# Nanobody design against PTS sugar transporter subunit IIA

A loop methionine, the first of an adjacent pair, is the landmark of this site on PTS sugar transporter subunit IIA from Erysipelotrichales. The nanobody's CDR2 gathers around it, while CDR3 reaches across neighbouring hydrophobic and polar surfaces. All structures and outcomes here are computational estimates, not measurements.

Target sequence: MFSLFSKETVLYAPVNGKIIRIEDVPDQVFASKMMGEGVGFVNDGNEIYAPCDAKVIMVPSSKHAIGLKTKKGIELLIHIGLDTVNLNGEGFQVHVKENDSVKRGQLLISYDKHLMEKKKINLITPLVITNSSEYIIEKLVEESQIGINDKVLIVK

Starting nanobody: DVQLVESGGGLVQAGGSLGLSCAASGTIISYSIMGWYRQAPGKQREMVATSNNKGKTDYADSAKGRFTISRDNAKNTVYLQMNSLKPEDTAVYYCNYIELVLGVIGYRYWGQGTQVTVSS

Numbering is sequential along each chain, without an antibody scheme. Substitutions are always in the binder. Each trial modifies the best design so far and is compared with it, and substitutions carry forward only where stated.

## Trial 1: Y107N and R108K

In CDR3, Y107 lies against target V85 and N86 and hydrogen-bonds to N88, while R108 forms salt bridges with target D27 and D83. With both substitutions in place, the binder is predicted to underperform the starting design. K108 keeps the salt bridges, but N107 only grazes N86. Asparagine's shorter reach may be the cost, though the pair cannot be separated.

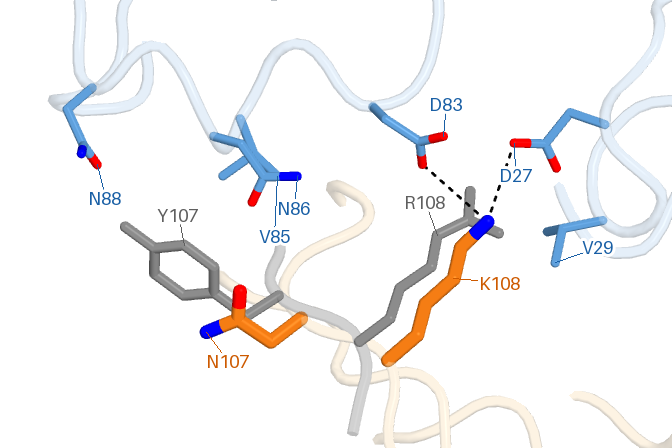
Y107N and R108K near target D27, D83, V85, N86 and N88, with old side chains gray, new ones orange and target residues blue. Here and below, any dashes link polar atoms that lie close in one sampled model; the discussion ignores those that don't recur across predictions.

## Trial 2: I98A and I105N

Both CDR3 isoleucines touch target V29, and I105 also contacts F30 and M35 and makes a backbone hydrogen bond to H64. With these substitutions, the modelled grip is far worse. No reliable pose emerges. Shrinking one greasy side chain and making the other polar plausibly leaves this hydrophobic patch poorly covered.

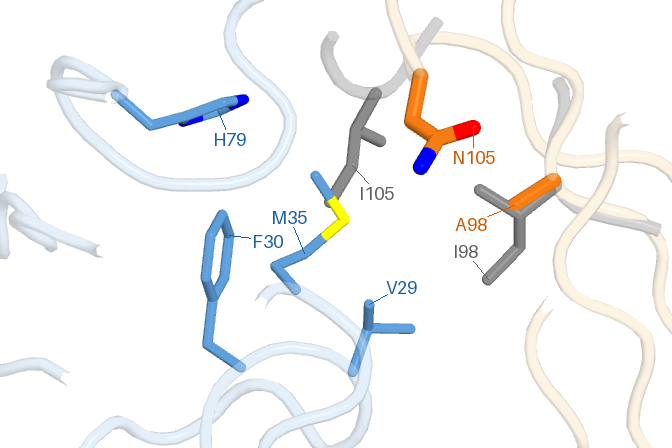
I98A and I105N laid onto the earlier pose, near target V29, F30, M35 and H79.

## Trial 3: T57K

T57, in CDR2, only brushes target M34. The computed verdict on T57K is inconsequential, and threonine stays. Lysine is just as peripheral, which probably explains why the added length and charge matter so little.

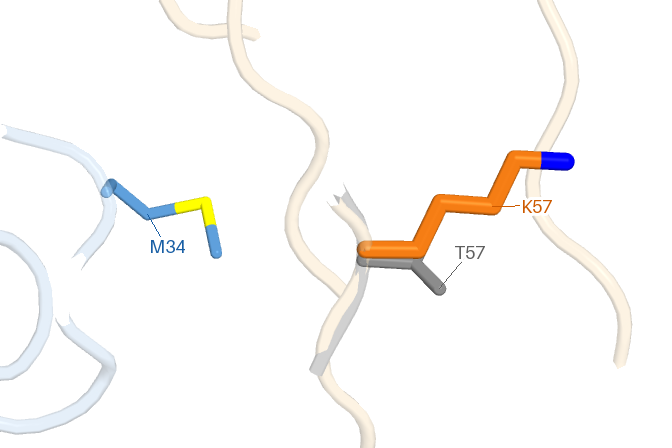
T57K beside target M34.

## Trial 4: L100E and Y107G

In CDR3, L100 rests on target M35, and Y107 covers V85, N86 and N88. The variant is predicted to fall far short of the best design so far. It has no dependable pose. Either change could be responsible: glutamate brings charge to a nonpolar contact, and glycine removes a side chain altogether.

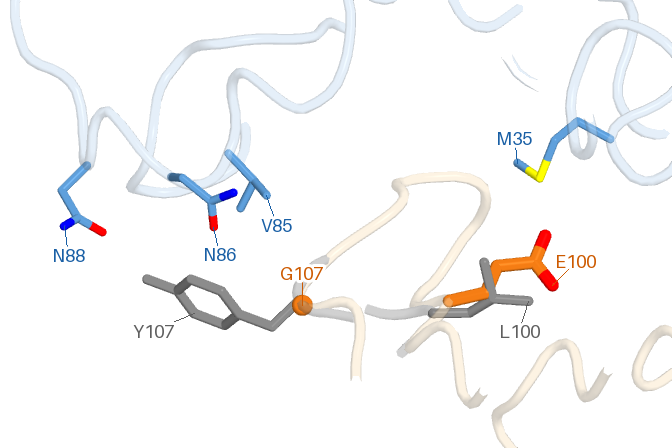
L100E and Y107G with target M35, V85, N86 and N88.

## Trial 5: S51P and K56G

In CDR2, S51 hardly meets target M34, while K56 lies along target K33 and M34. This binder is expected to hold the target far less well. Its placement is uncertain. Proline may distort the backbone leading into CDR2, and glycine gives up lysine's packing surface.

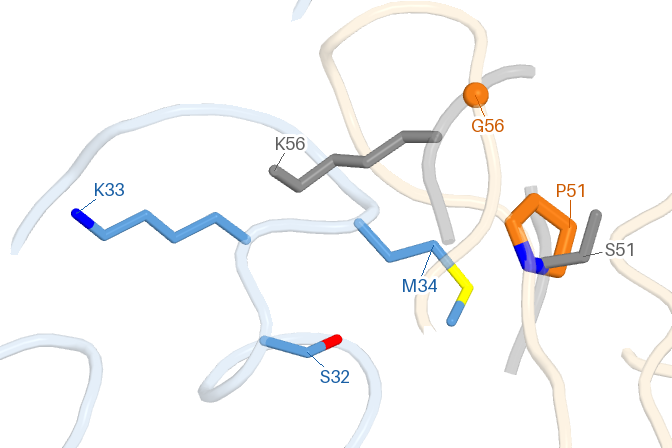
S51P and K56G near target S32, K33 and M34.

## Trial 6: L100V

L100 sits against target M35. The computed verdict on L100V is beneficial, and it carries forward. Valine keeps that contact, while binder V101 now reaches target M58 and binder V104 reaches P60. The smaller side chain probably lets CDR3 settle closer to the surface.

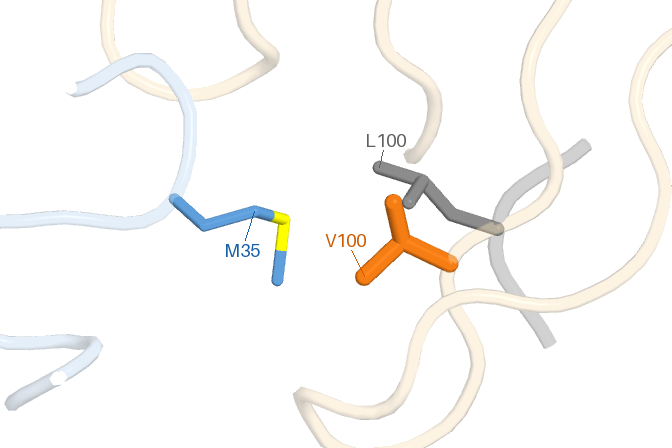
L100V beside target M35.

## Trial 7: L102F and V104T

In CDR3, L102 touches target M58, and V104 touches M58, P60 and L77. With both substitutions, the model trails the best design so far. F102 still meets M58, but T104 loses P60 and binder V101 loses M58. A hydroxyl may suit this greasy surface poorly, or the larger ring may shift the loop.

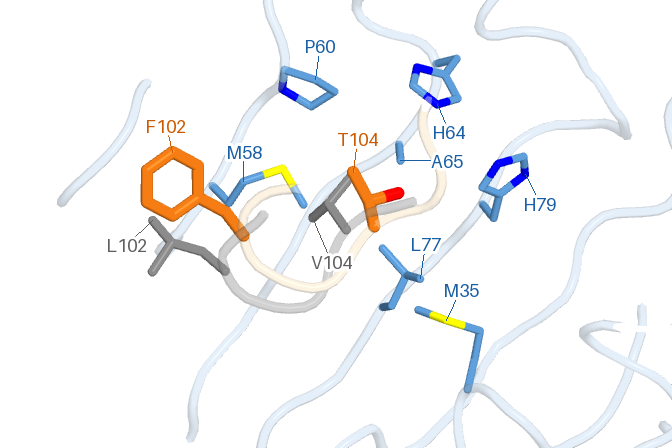
L102F and V104T near target M35, M58, P60, H64, A65 and L77.

## Trial 8: I98V and Y107R

I98 contacts target V29, while Y107 now lies on V85 and hydrogen-bonds to N88. With these substitutions, the predicted grip improves, and both are kept. V98 only skims V29, which binder R108 now touches. R107 retains V85 and hydrogen-bonds to both N86 and N88. Arginine plausibly suits this spot because its stem packs while its tip donates hydrogen bonds, though its contribution is not isolated.

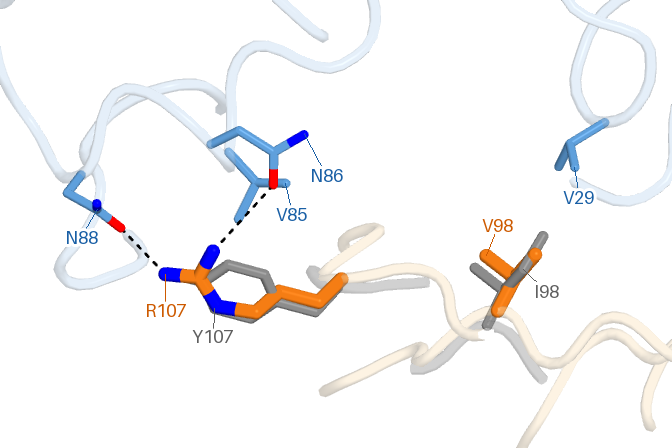
I98V and Y107R with target V29, V85, N86 and N88.

## Trial 9: V104M

V104 nestles against target M58, P60 and L77. The computed verdict on V104M is strongly detrimental. Methionine keeps those contacts and adds A65 and I66, but binder V100 loses target M35 and binder R108 loses V29. The longer side chain may lever the loop out of position, so a wider footprint need not mean a better fit.

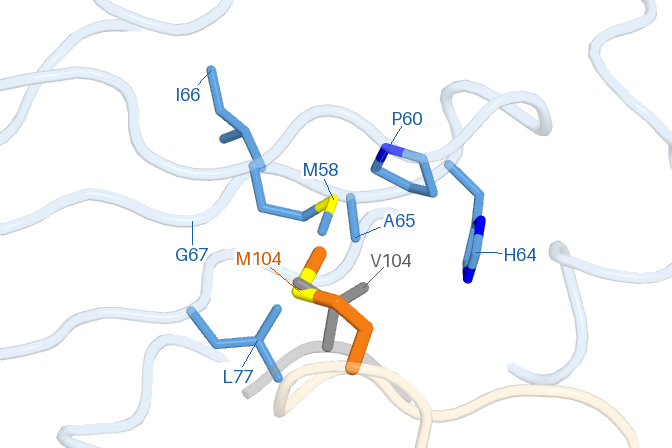
V104M among target M58, P60, H64, A65, I66, G67 and L77.

## Trial 10: D58G and G106N

Binder D58, in CDR2, leans on target S32, and G106, in CDR3, scarcely reaches V85. The variant is predicted to perform far below the best design so far. G58 loses S32, N106 remains marginal, and binder R107 comes off V85. Losing the aspartate may matter, as may losing glycine's backbone freedom in CDR3.

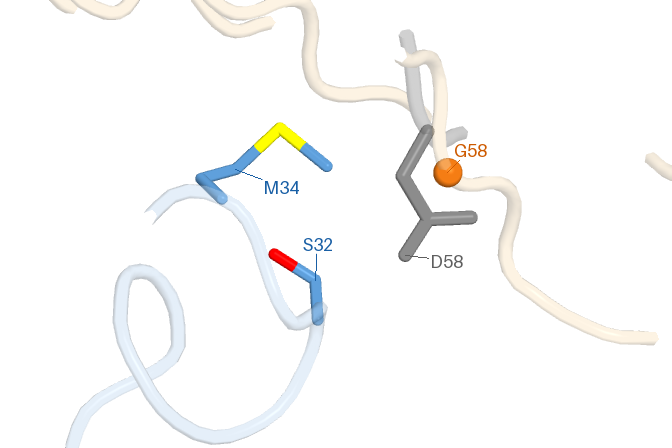
D58G near target S32 and M34.

## Trial 11: K54L and I105L

K54, in CDR2, hydrogen-bonds to the backbone of target T130, while I105 contacts F30 and M35 and bonds to H64 through its backbone. With both substitutions, the modelled hold is weaker. L105 keeps its contacts and adds V29 and H79, but L54 finds no stable partner. The lost hydrogen bond is a plausible cause, although leucine's shape at 105 could also contribute.

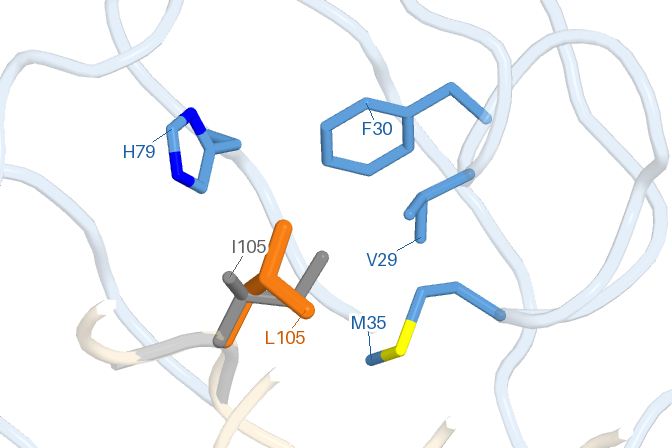
I105L with target V29, F30, M35 and H79.

## Trial 12: T50S and R107E

T50, in CDR2, touches target M34, and R107 engages V85, N86 and N88. The computed verdict on this pair is strongly detrimental. S50 still meets M34, whereas E107 merely brushes N86. Glutamate is shorter and cannot donate arginine's hydrogen bonds, and its charge may be unwelcome near target D83.

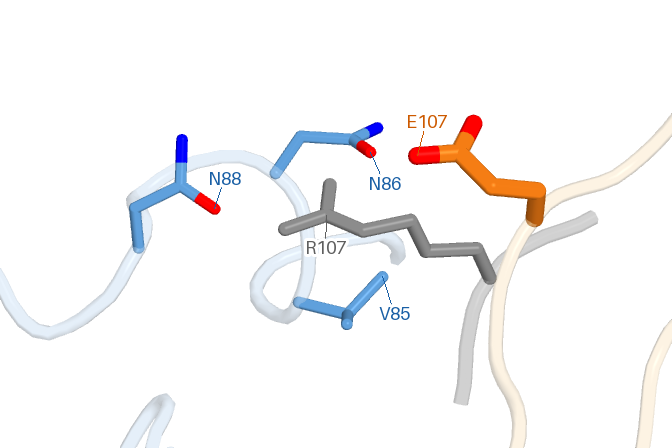
R107E near target V85, N86 and N88.

## Trial 13: V100L and R107N

V100 contacts target M35, and R107 spans V85, N86 and N88. The variant is expected to underperform the best design so far. L100 retains M35, but binder V104 loses P60 and L77, and N107 again only grazes N86. Both probably contribute, given leucine's earlier showing and asparagine's short reach.

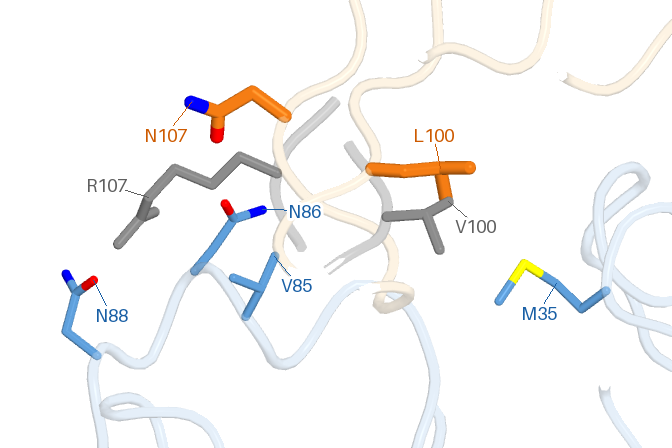
V100L and R107N with target M35, V85, N86 and N88.

## Trial 14: V100I

V100 rests on target M35. With V100I, the predicted grip is worse. Isoleucine keeps M35, but binder V104 loses P60. Since isoleucine shares valine's branching and leucine's size, small size appears to be what helps here.

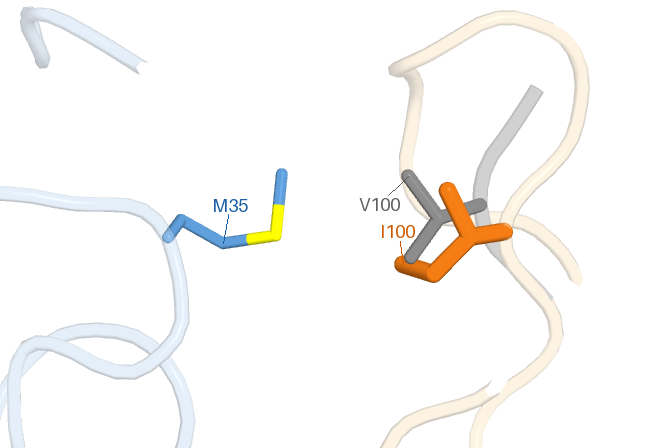
V100I beside target M35.

## Trial 15: T57A and L102S

T57 is on the fringe of target M34, and L102 lies against target M58. The computed verdict is strongly detrimental. A57 stays peripheral and S102 still touches M58, so the contacts do not explain the drop. Position 57 tolerated lysine, which points tentatively to the loss of leucine's hydrophobic bulk.

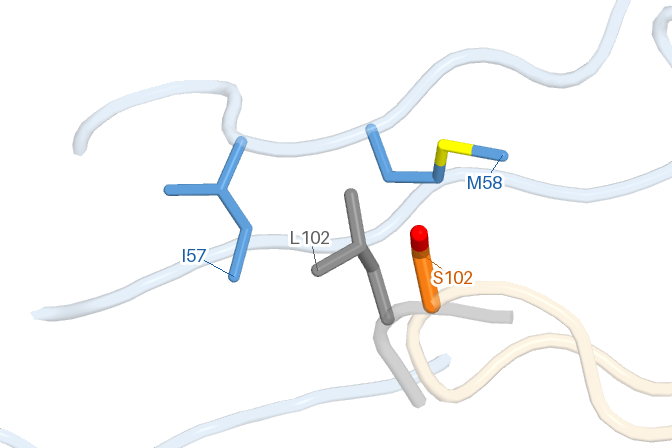
L102S near target I57 and M58.

## Trial 16: V104I and I105V

V104 contacts target M58, P60 and L77, while I105 contacts F30 and M35 and bonds to H64. With both substitutions in place, the binder is predicted to outbind the best design so far, and both carry forward. I104 trades L77 for A65, V105 keeps its predecessor's contacts, and binder V98 regains V29. Shifting a little bulk between neighbours may improve the fit, but neither substitution can be credited alone.

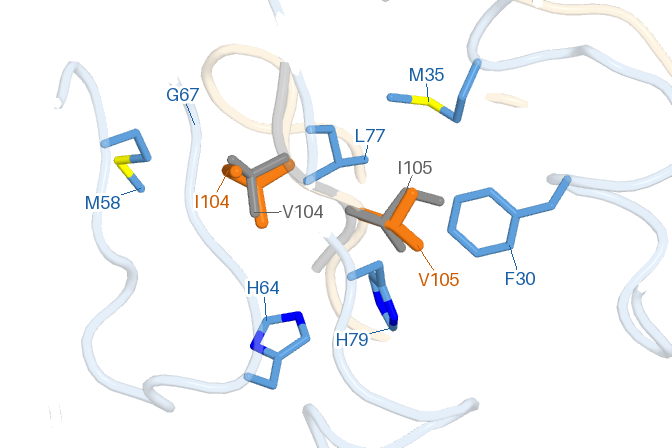
V104I and I105V among target F30, M35, M58, H64, G67, L77 and H79.

## Trial 17: K56F and V105P

K56 runs along target K33 and M34, and V105 touches F30 and M35 while its backbone bonds to H64. With these substitutions, the modelled grip is far worse. F56 keeps lysine's contacts, but P105 loses the H64 bond, and binder I33 and V100 both leave M35. Proline lacks a backbone NH and restricts the loop, making it the likelier cause.

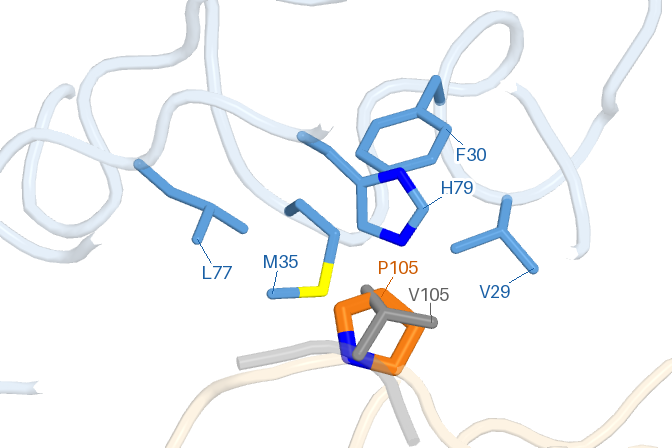
V105P near target V29, F30, M35, L77 and H79.

## What this target wants from a binder

The overall best design comes from trial 16 and carries I98V, L100V, V104I, I105V and Y107R. It is predicted to bind far better than the start, with a confidently modelled interface.

Final nanobody: DVQLVESGGGLVQAGGSLGLSCAASGTIISYSIMGWYRQAPGKQREMVATSNNKGKTDYADSAKGRFTISRDNAKNTVYLQMNSLKPEDTAVYYCNYVEVVLGIVGRRYWGQGTQVTVSS

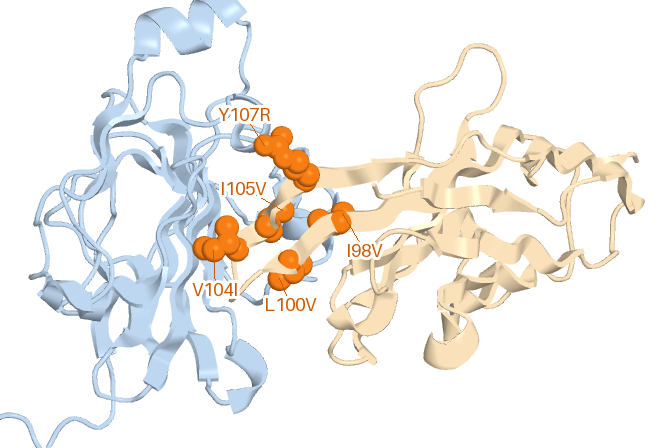
The final complex, with the target pale blue, the binder pale orange and side chains that differ from the start as orange spheres.

The predictions favor compact, branched hydrophobic side chains across CDR3: valine at 98 against target V29, valine at 100 against M35, leucine at 102 against target M58, isoleucine at 104 against M58, P60 and A65, and valine at 105 against F30 and M35, with its backbone free to bond to H64. The preference at 100 is the clearest, since single substitutions establish it.

At the polar edge, the favored design has arginine at 107 for target V85, N86 and N88, and arginine at 108 for D27 and D83. It also preserves the starting contacts outside CDR3 at binder I33, T50, N52 and K56 around target M34, binder M47 at Q28, K54 at T130 and D58 at S32.

The predictions argue against extra bulk at 100 and methionine at 104. On the weaker evidence of paired substitutions, they also disfavor polar residues at the hydrophobic positions, short or acidic residues at 107, proline at 51 or 105, and stripping side chains from 56 or 58.